Engineer: The target is a PAS domain-containing protein from Lysobacter.

Target sequence: MPMSTHTQESSAQVFARLADGGGSGTDDAVFRQAVMTARDGVVIARVVPGAPEHPIIFANPAFEQLTGYGATDILGQDCRFLQREDRDQASVAELRRAITRGESCLVVLRNYRKDGSMFWNELSLAPMRGADGRVWRYVGIQKDVSDRMPAP

Starting minibinder: METYSELIERAIKILEKSDKNYDELIKRLKTLKGAPQTDDSFEKLKEVLSVLSQYALALFFSNPEDTEFVHELIDVIDELIKLVVKKKK

Folding the sequences together gives this model.
């Protein structure tokens, strides 16, 4: 009997199903599979109160493929390390403002792969809140949108 | 401040409290606890921490008003990452 006749879900599909209440407590394996097989990069960063740093605590394989960095190179890095020295982007100011306010945001910014090549990263950033309503971590979804943007 | 060995032991104790089977990850952590603290052992620890982060985050999204277990696990992962990842700030 074939064990796998199902189409794999994307991370977005898993998030939508869990957000709609269809994926209560027993769906952690489905969520892990969707995140690990997603085409979009997924990172989770620790929010450090009063500090400008937001170290990465998780990155999926799509983020590794997108950036050229391995997971063990990524863990503990500030999520802004992909910007390198290109810090004068309006999107960077918007990200900082959203994080300071504990808000979501969607920006497109220049990021740089390990090999130095530039790509346009469409970054969707959202707070993860504990039961007390405080921001505990941030999740970031990254999509390479270079095919829709001007060449560098 | 907790040492490398104390943090790994804390991670093991947290995992042992769970109803889920983490036996393979616990074995790897015990091996790393007893290993020399070299760049190689730190890279292997980071691999284990990446897998643990996957599980902890999946549990968090499944039940975000979650048990002390998920918070304890992520906190110890954070501390171990800080310890084995060299920061230049």
């Amino acid at each position: 009997m074939p064990m796998s006749t199902h189409t794999q879900e994307s991370s977005a599909q898993v998030f939508a199903r869990l957000a709609d209440g269809g994926g209560s407590g027993t769906d952690d394996a489905v969520f892990r599979q969707a995140v690990m097989t997603a085409r979009d990069g997924v990172v989770i960063a620790r929010v450090v109160p009063g500090a400008p740093e937001h170290p990465i605590i998780f990155a999926n394989p799509a983020f590794e493929q997108l950036t050229g960095y391995g997971a063990t190179d990524i863990l503990g890095q500030d999520c802004r390390f992909l910007q390198r020295e290109d810090r004068d982007q309006a999107s960077v100011a918007e990200l900082r403002r959203a994080i300071t306010r504990g808000e979501s945001c969607l920006v497109v910014l220049r990021n740089y792969r390990k090999d130095g090549s530039m790509f346009w990263n469409e970054l969707s950033l959202a707070p993860m809140r504990g039961a007390d309503g405080r921001v505990w971590r941030y999740v970031g979804i990254q999509k390479d949108v270079s095919d829709r943007m001007p060449a560098p | 401040m907790e040492t490398y060995s104390e943090l790994i032991e804390r991670a093991i104790k947290i995992l042992e409290k769970s109803d889920k089977n983490y036996d393979e990850l616990i074995k790897r952590l015990k091996t790393l606890k007893g290993a020399p603290q070299t760049d190689d052992s730190f890279e292997k620890l980071k691999e284990v921490l990446s897998v643990l982060s996957q599980y902890a985050l999946a549990l968090f999204f499944s039940n975000p008003e979650d048990t002390e277990f998920v918070h304890e696990l992520i906190d110890v992962i954070d501390e171990l990452i800080k310890l084995v990842v060299k920061k230049k700030k």

Analyst: Every structure and every effect on binding discussed here is computed, not measured.

Engineer: Is L57M/E65F/I74L in the binder likely to harm binding?

Analyst: No, it is predicted to be neutral, so the starting design remains our reference. Binder residue 57 keeps target I44 but trades F58 for M128. Leucine at 74 meets target I57, W136 and R137 just as isoleucine does, and loop position 65 has no lasting contact either way.

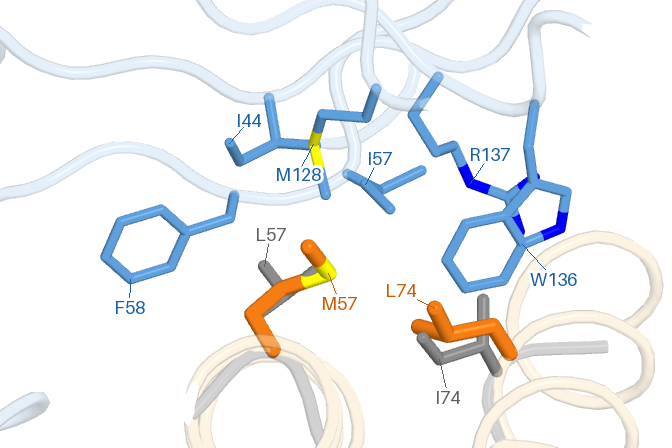
L57M and I74L near target I44, I57, F58, M128, W136 and R137, with old side chains gray, new ones orange and target residues blue. In every panel, a dashed line is a polar contact in that particular model; the text goes by what most predictions agree on, which may be fewer bonds.

Engineer: Would one expect E43R/D78A/K82A to bind less well than the reference?

Analyst: Yes, weaker binding is anticipated, and the variant cannot be placed reliably. It removes the glutamate that hydrogen-bonds to target T72 and the aspartate that forms salt bridges with target R46 and R137. Those losses may outweigh relieving the repulsion between binder K82 and target R46.

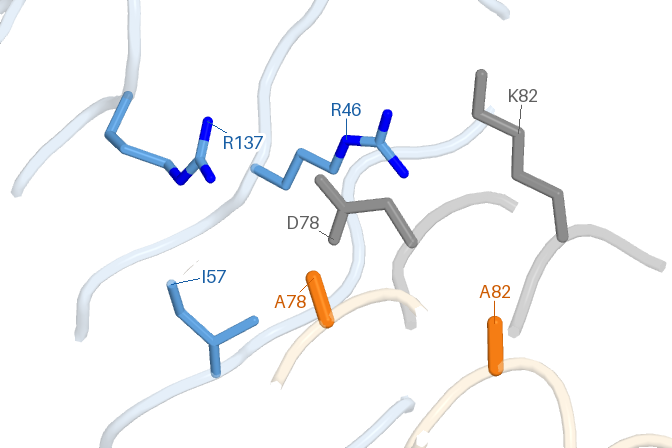
D78A and K82A beside target R46, I57 and R137.

Engineer: Does S53K/I74Y/K82D bind less or more avidly than the reference?

Analyst: Less avidly, by prediction, with an uncertain binding position. In the reference, binder S53 hydrogen-bonds to the backbone of target I57 and lies against F58, while binder I74 meets target I57, W136 and R137. Larger side chains may crowd either spot.

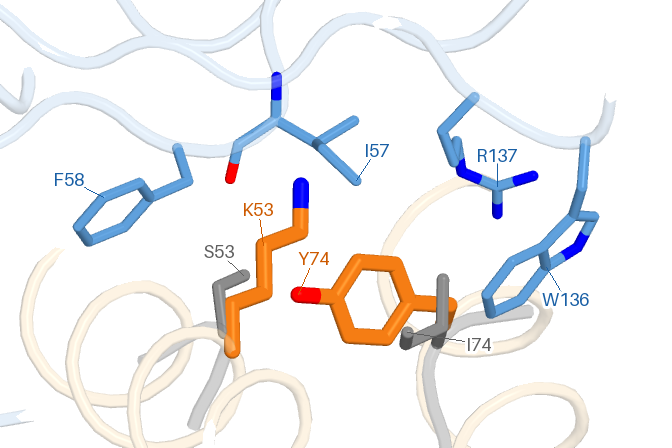
S53K and I74Y laid onto the earlier pose, with target I57, F58, W136 and R137.

Engineer: Is Y55R alone likely to be harmful?

Analyst: Yes, it is predicted to weaken binding. Binder Y55, on helix 3, rests against target R32. No dependable arrangement emerges for the variant, but replacing an aromatic ring with a positive charge beside an arginine plausibly costs packing and adds repulsion.

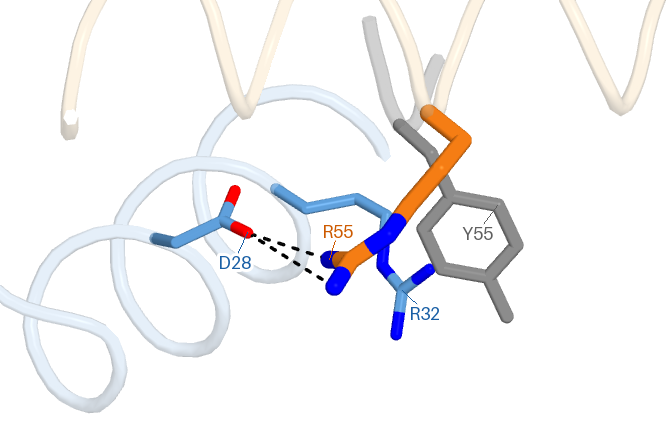
Y55R near target D28 and R32.

Engineer: Would one anticipate weaker binding from S50N?

Analyst: No, better binding is expected, and this becomes the reference. The serine on helix 3 only grazes target F58, A71 and L75. Asparagine reaches farther, settling against F58 and L75 and hydrogen-bonding to the backbone of target A59. That combination of fit and polar contact probably explains the gain.

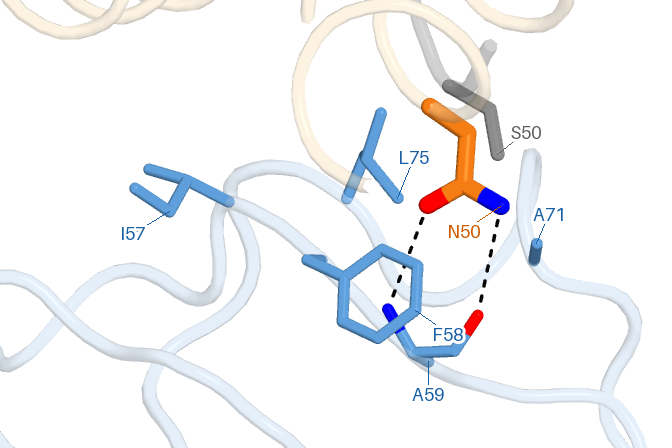
S50N among target I57, F58, A59, A71 and L75.

Engineer: With N50 in place, does Y55S bind less or more avidly?

Analyst: Far less avidly, according to the prediction, which leaves the complex unresolved. Serine is too short to cover target R32 as tyrosine does. Since it adds no charge, losing the ring itself seems costly.

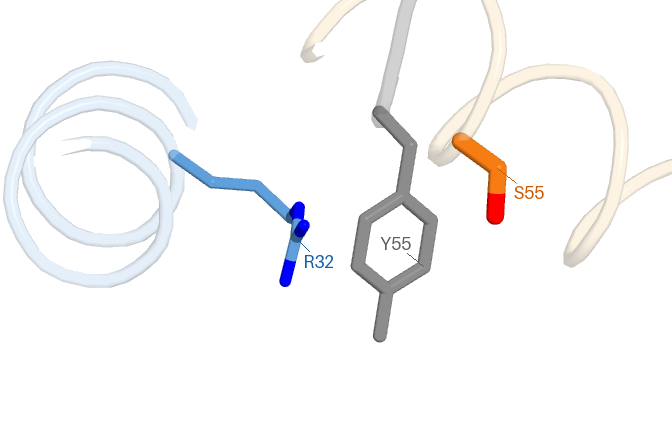
Y55S beside target R32.

Engineer: Is L59W/D78Y/K82E likely to hurt binding?

Analyst: Yes, harm is predicted, and the new contacts are uncertain. Binder L59 lies against target D28, where tryptophan may be too bulky, and tyrosine at 78 cannot keep the salt bridge to target R46. Glutamate at 82 ought to suit that arginine, but the three effects cannot be separated.

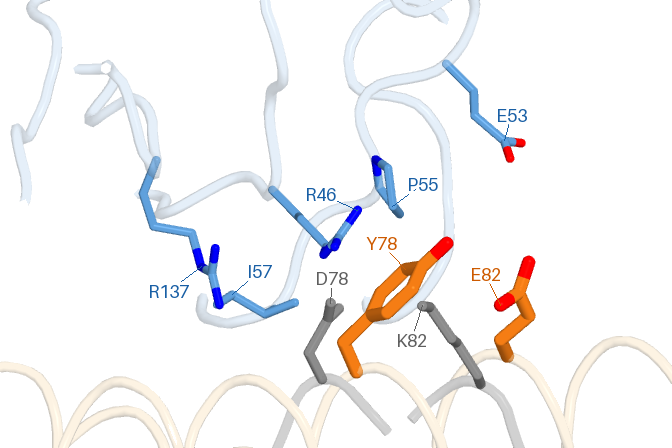
D78Y and K82E near target R46, E53, P55, I57 and R137.

Engineer: Would N50W/A58N/I81F be expected to bind less well?

Analyst: Yes, much weaker binding is anticipated, with no trustworthy placement. Tryptophan removes the amide that bonds to the target's A59 backbone. Binder A58 sits against target D28 and R32, and binder I81 against target I57 and L75. All three side chains grow, so crowding is a reasonable guess.

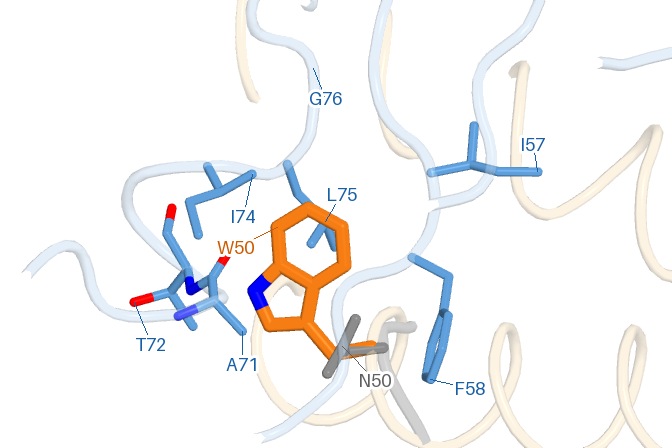
N50W laid onto the earlier pose, near target F58, A71, T72 and L75.

Engineer: Does Q54G bind less or more avidly than the reference?

Analyst: More avidly, as modelled, so it is carried forward. Glutamine hydrogen-bonds to target R32 and touches M36 and F58, whereas glycine hardly reaches R32 or F58. Those losses do not explain a gain. Binder A58 now meets target F31, however, so removing the side chain may let helix 3 seat better.

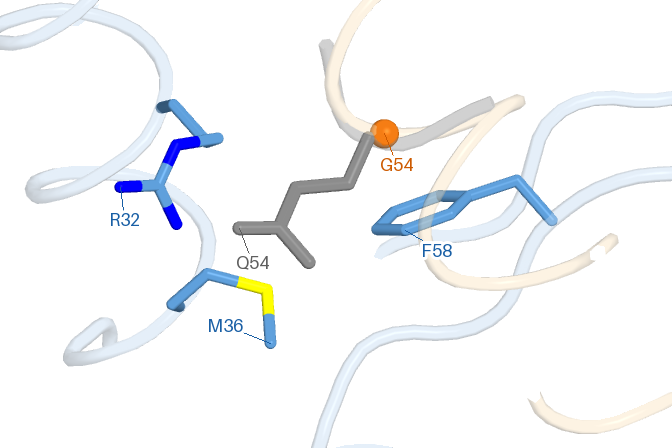
Q54G with target R32, M36 and F58.

Engineer: Is L49I/L57M/I81L likely to be harmful?

Analyst: Yes, computed binding is weaker. Binder I49 engages target L75 more fully, M57 adds target F15, and L81 adds target G76. Meanwhile binder A58 loses target F31, which may signal poorer seating of the helix. Extra contacts need not make a better fit.

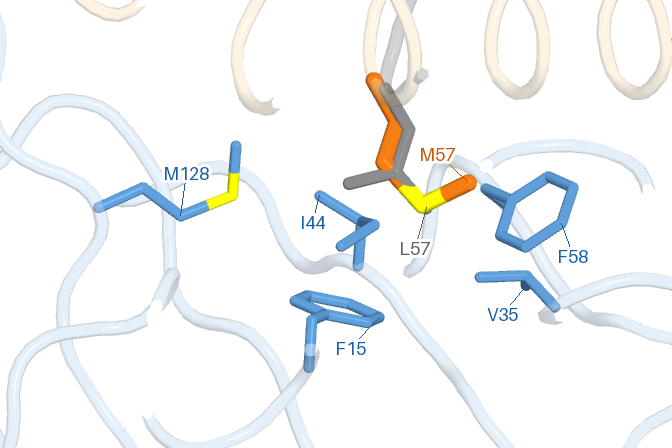
L57M among target F15, V35, I44, F58 and M128.

Engineer: Would one anticipate E47Y/S53W/K88Y binding less well?

Analyst: Yes, far weaker binding is predicted, and the binder finds no convincing position. In the reference, binder E47 just brushes target T72 and binder K88 has no stable partner. Suspicion therefore falls on S53W, which puts a large ring where serine sits close to target I57 and F58, though this trial does not isolate it.

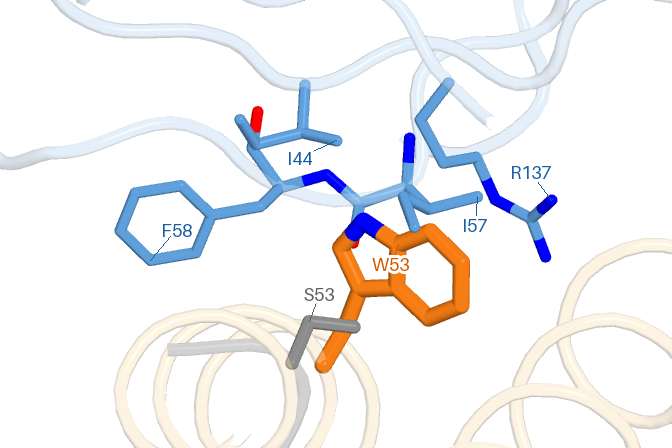
S53W laid onto the earlier pose, with target I44, I57, F58 and R137.

Engineer: Does Y55F bind less or more avidly?

Analyst: About equally, by prediction, so the reference keeps tyrosine. Phenylalanine still covers target R32 and also touches target F15 and A19. Taken with the arginine and serine variants, this suggests that the ring matters and its hydroxyl is dispensable.

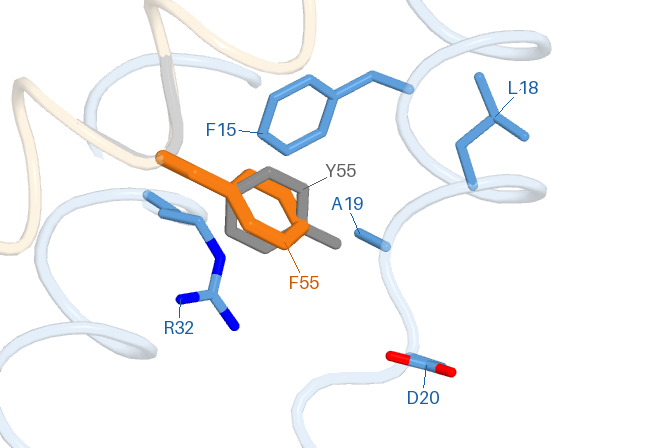
Y55F near target F15, A19 and R32, with the old binder laid onto the new pose.

Engineer: Is S53A/F61Y/K82Y likely to harm binding?

Analyst: No, a benefit is predicted, and all three substitutions enter the reference. Alanine at 53 gives up the hydrogen bond to target I57 but stays against F58. Tyrosine at 61 keeps target F31 while losing F15 and M128, and position 82 has no persistent contact before or after. Binder K46 picks up target L75, but the contacts offer no clear explanation.

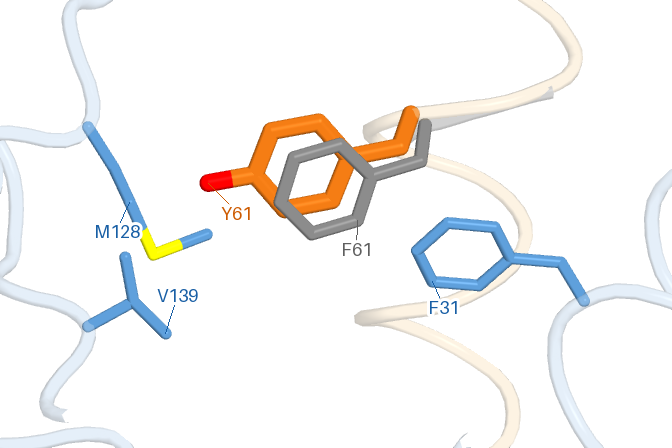
F61Y near target F31, M128 and V139, with the old binder laid onto the new pose.

Engineer: Would one expect I81M to bind less well than that reference?

Analyst: Yes, weaker binding is expected. Methionine keeps target L75 but exchanges I57 for G76, and binder D78 loses its salt bridge to target R46. The branched isoleucine may hold this part of helix 4 in place better than a flexible chain does.

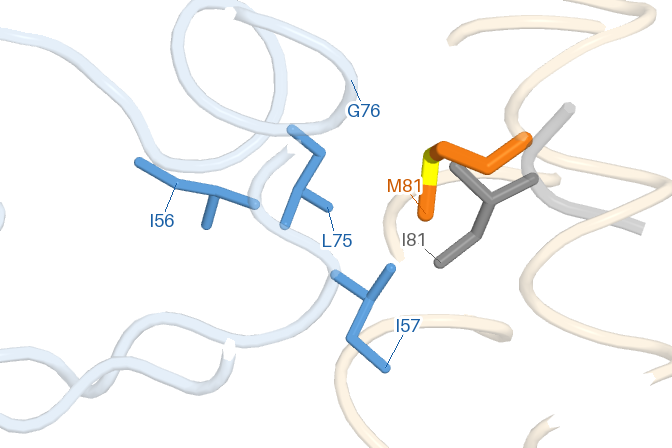
I81M beside target I56, I57, L75 and G76.

Engineer: Does F60Y/S62T bind less or more avidly?

Analyst: More avidly, in the prediction, and both are kept. Tyrosine at 60 preserves the packing with target M128 and W136 and adds a hydrogen bond to the backbone of target R129. Threonine at 62 loses serine's bond to the backbone of target D28, but still touches D27 and D28 and gains F15 and F31, plausibly through its extra methyl group. Either substitution, or both, could be responsible.

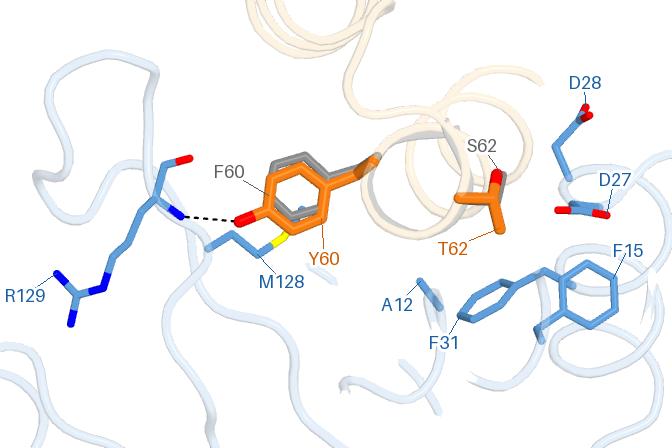
S62T and F60Y with target F15, D27, D28, F31, M128 and R129.

Engineer: Which design is best overall?

Analyst: The one carrying S50N/S53A/Q54G/F60Y/F61Y/S62T/K82Y. It is predicted to bind far better than the starting design, and its interface is modelled with confidence.

Final sequence: METYSELIERAIKILEKSDKNYDELIKRLKTLKGAPQTDDSFEKLKEVLNVLAGYALALYYTNPEDTEFVHELIDVIDELIYLVVKKKK

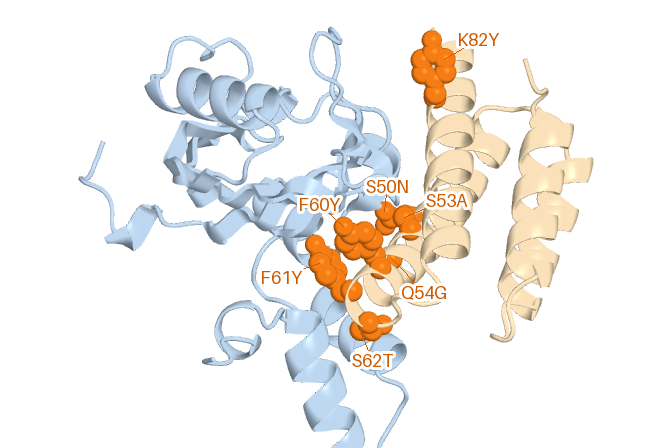
The whole final complex, with the target pale blue, the binder pale orange and side chains that differ from the start as orange spheres.

Engineer: What does this target want from a binder?

Analyst: The predictions favor a closely seated helix 3. That means asparagine at 50 to reach the backbone of target A59, small residues at 53, 54 and 58, and leucine at 57 against target V35, I44 and F58. They also favor an aromatic ring at 55 over target R32. Tyrosine at 60, bonding to the target's R129 backbone, and threonine at 62, against target F15 and F31, are supported as a pair. Binder Y61 also meets target F31, though its own contribution is unknown.

On helix 4, the favored design has isoleucine at 81 against target I57 and L75, an aliphatic residue at 74 by target W136, and aspartates at 75 and 78 pairing with target R137, the latter also with R46.

The predictions argue most directly against losing the ring at 55 or placing methionine at 81. Bulky residues at 50 or 53 and removal of binder D78 also look unfavorable, although that evidence comes only from combined substitutions.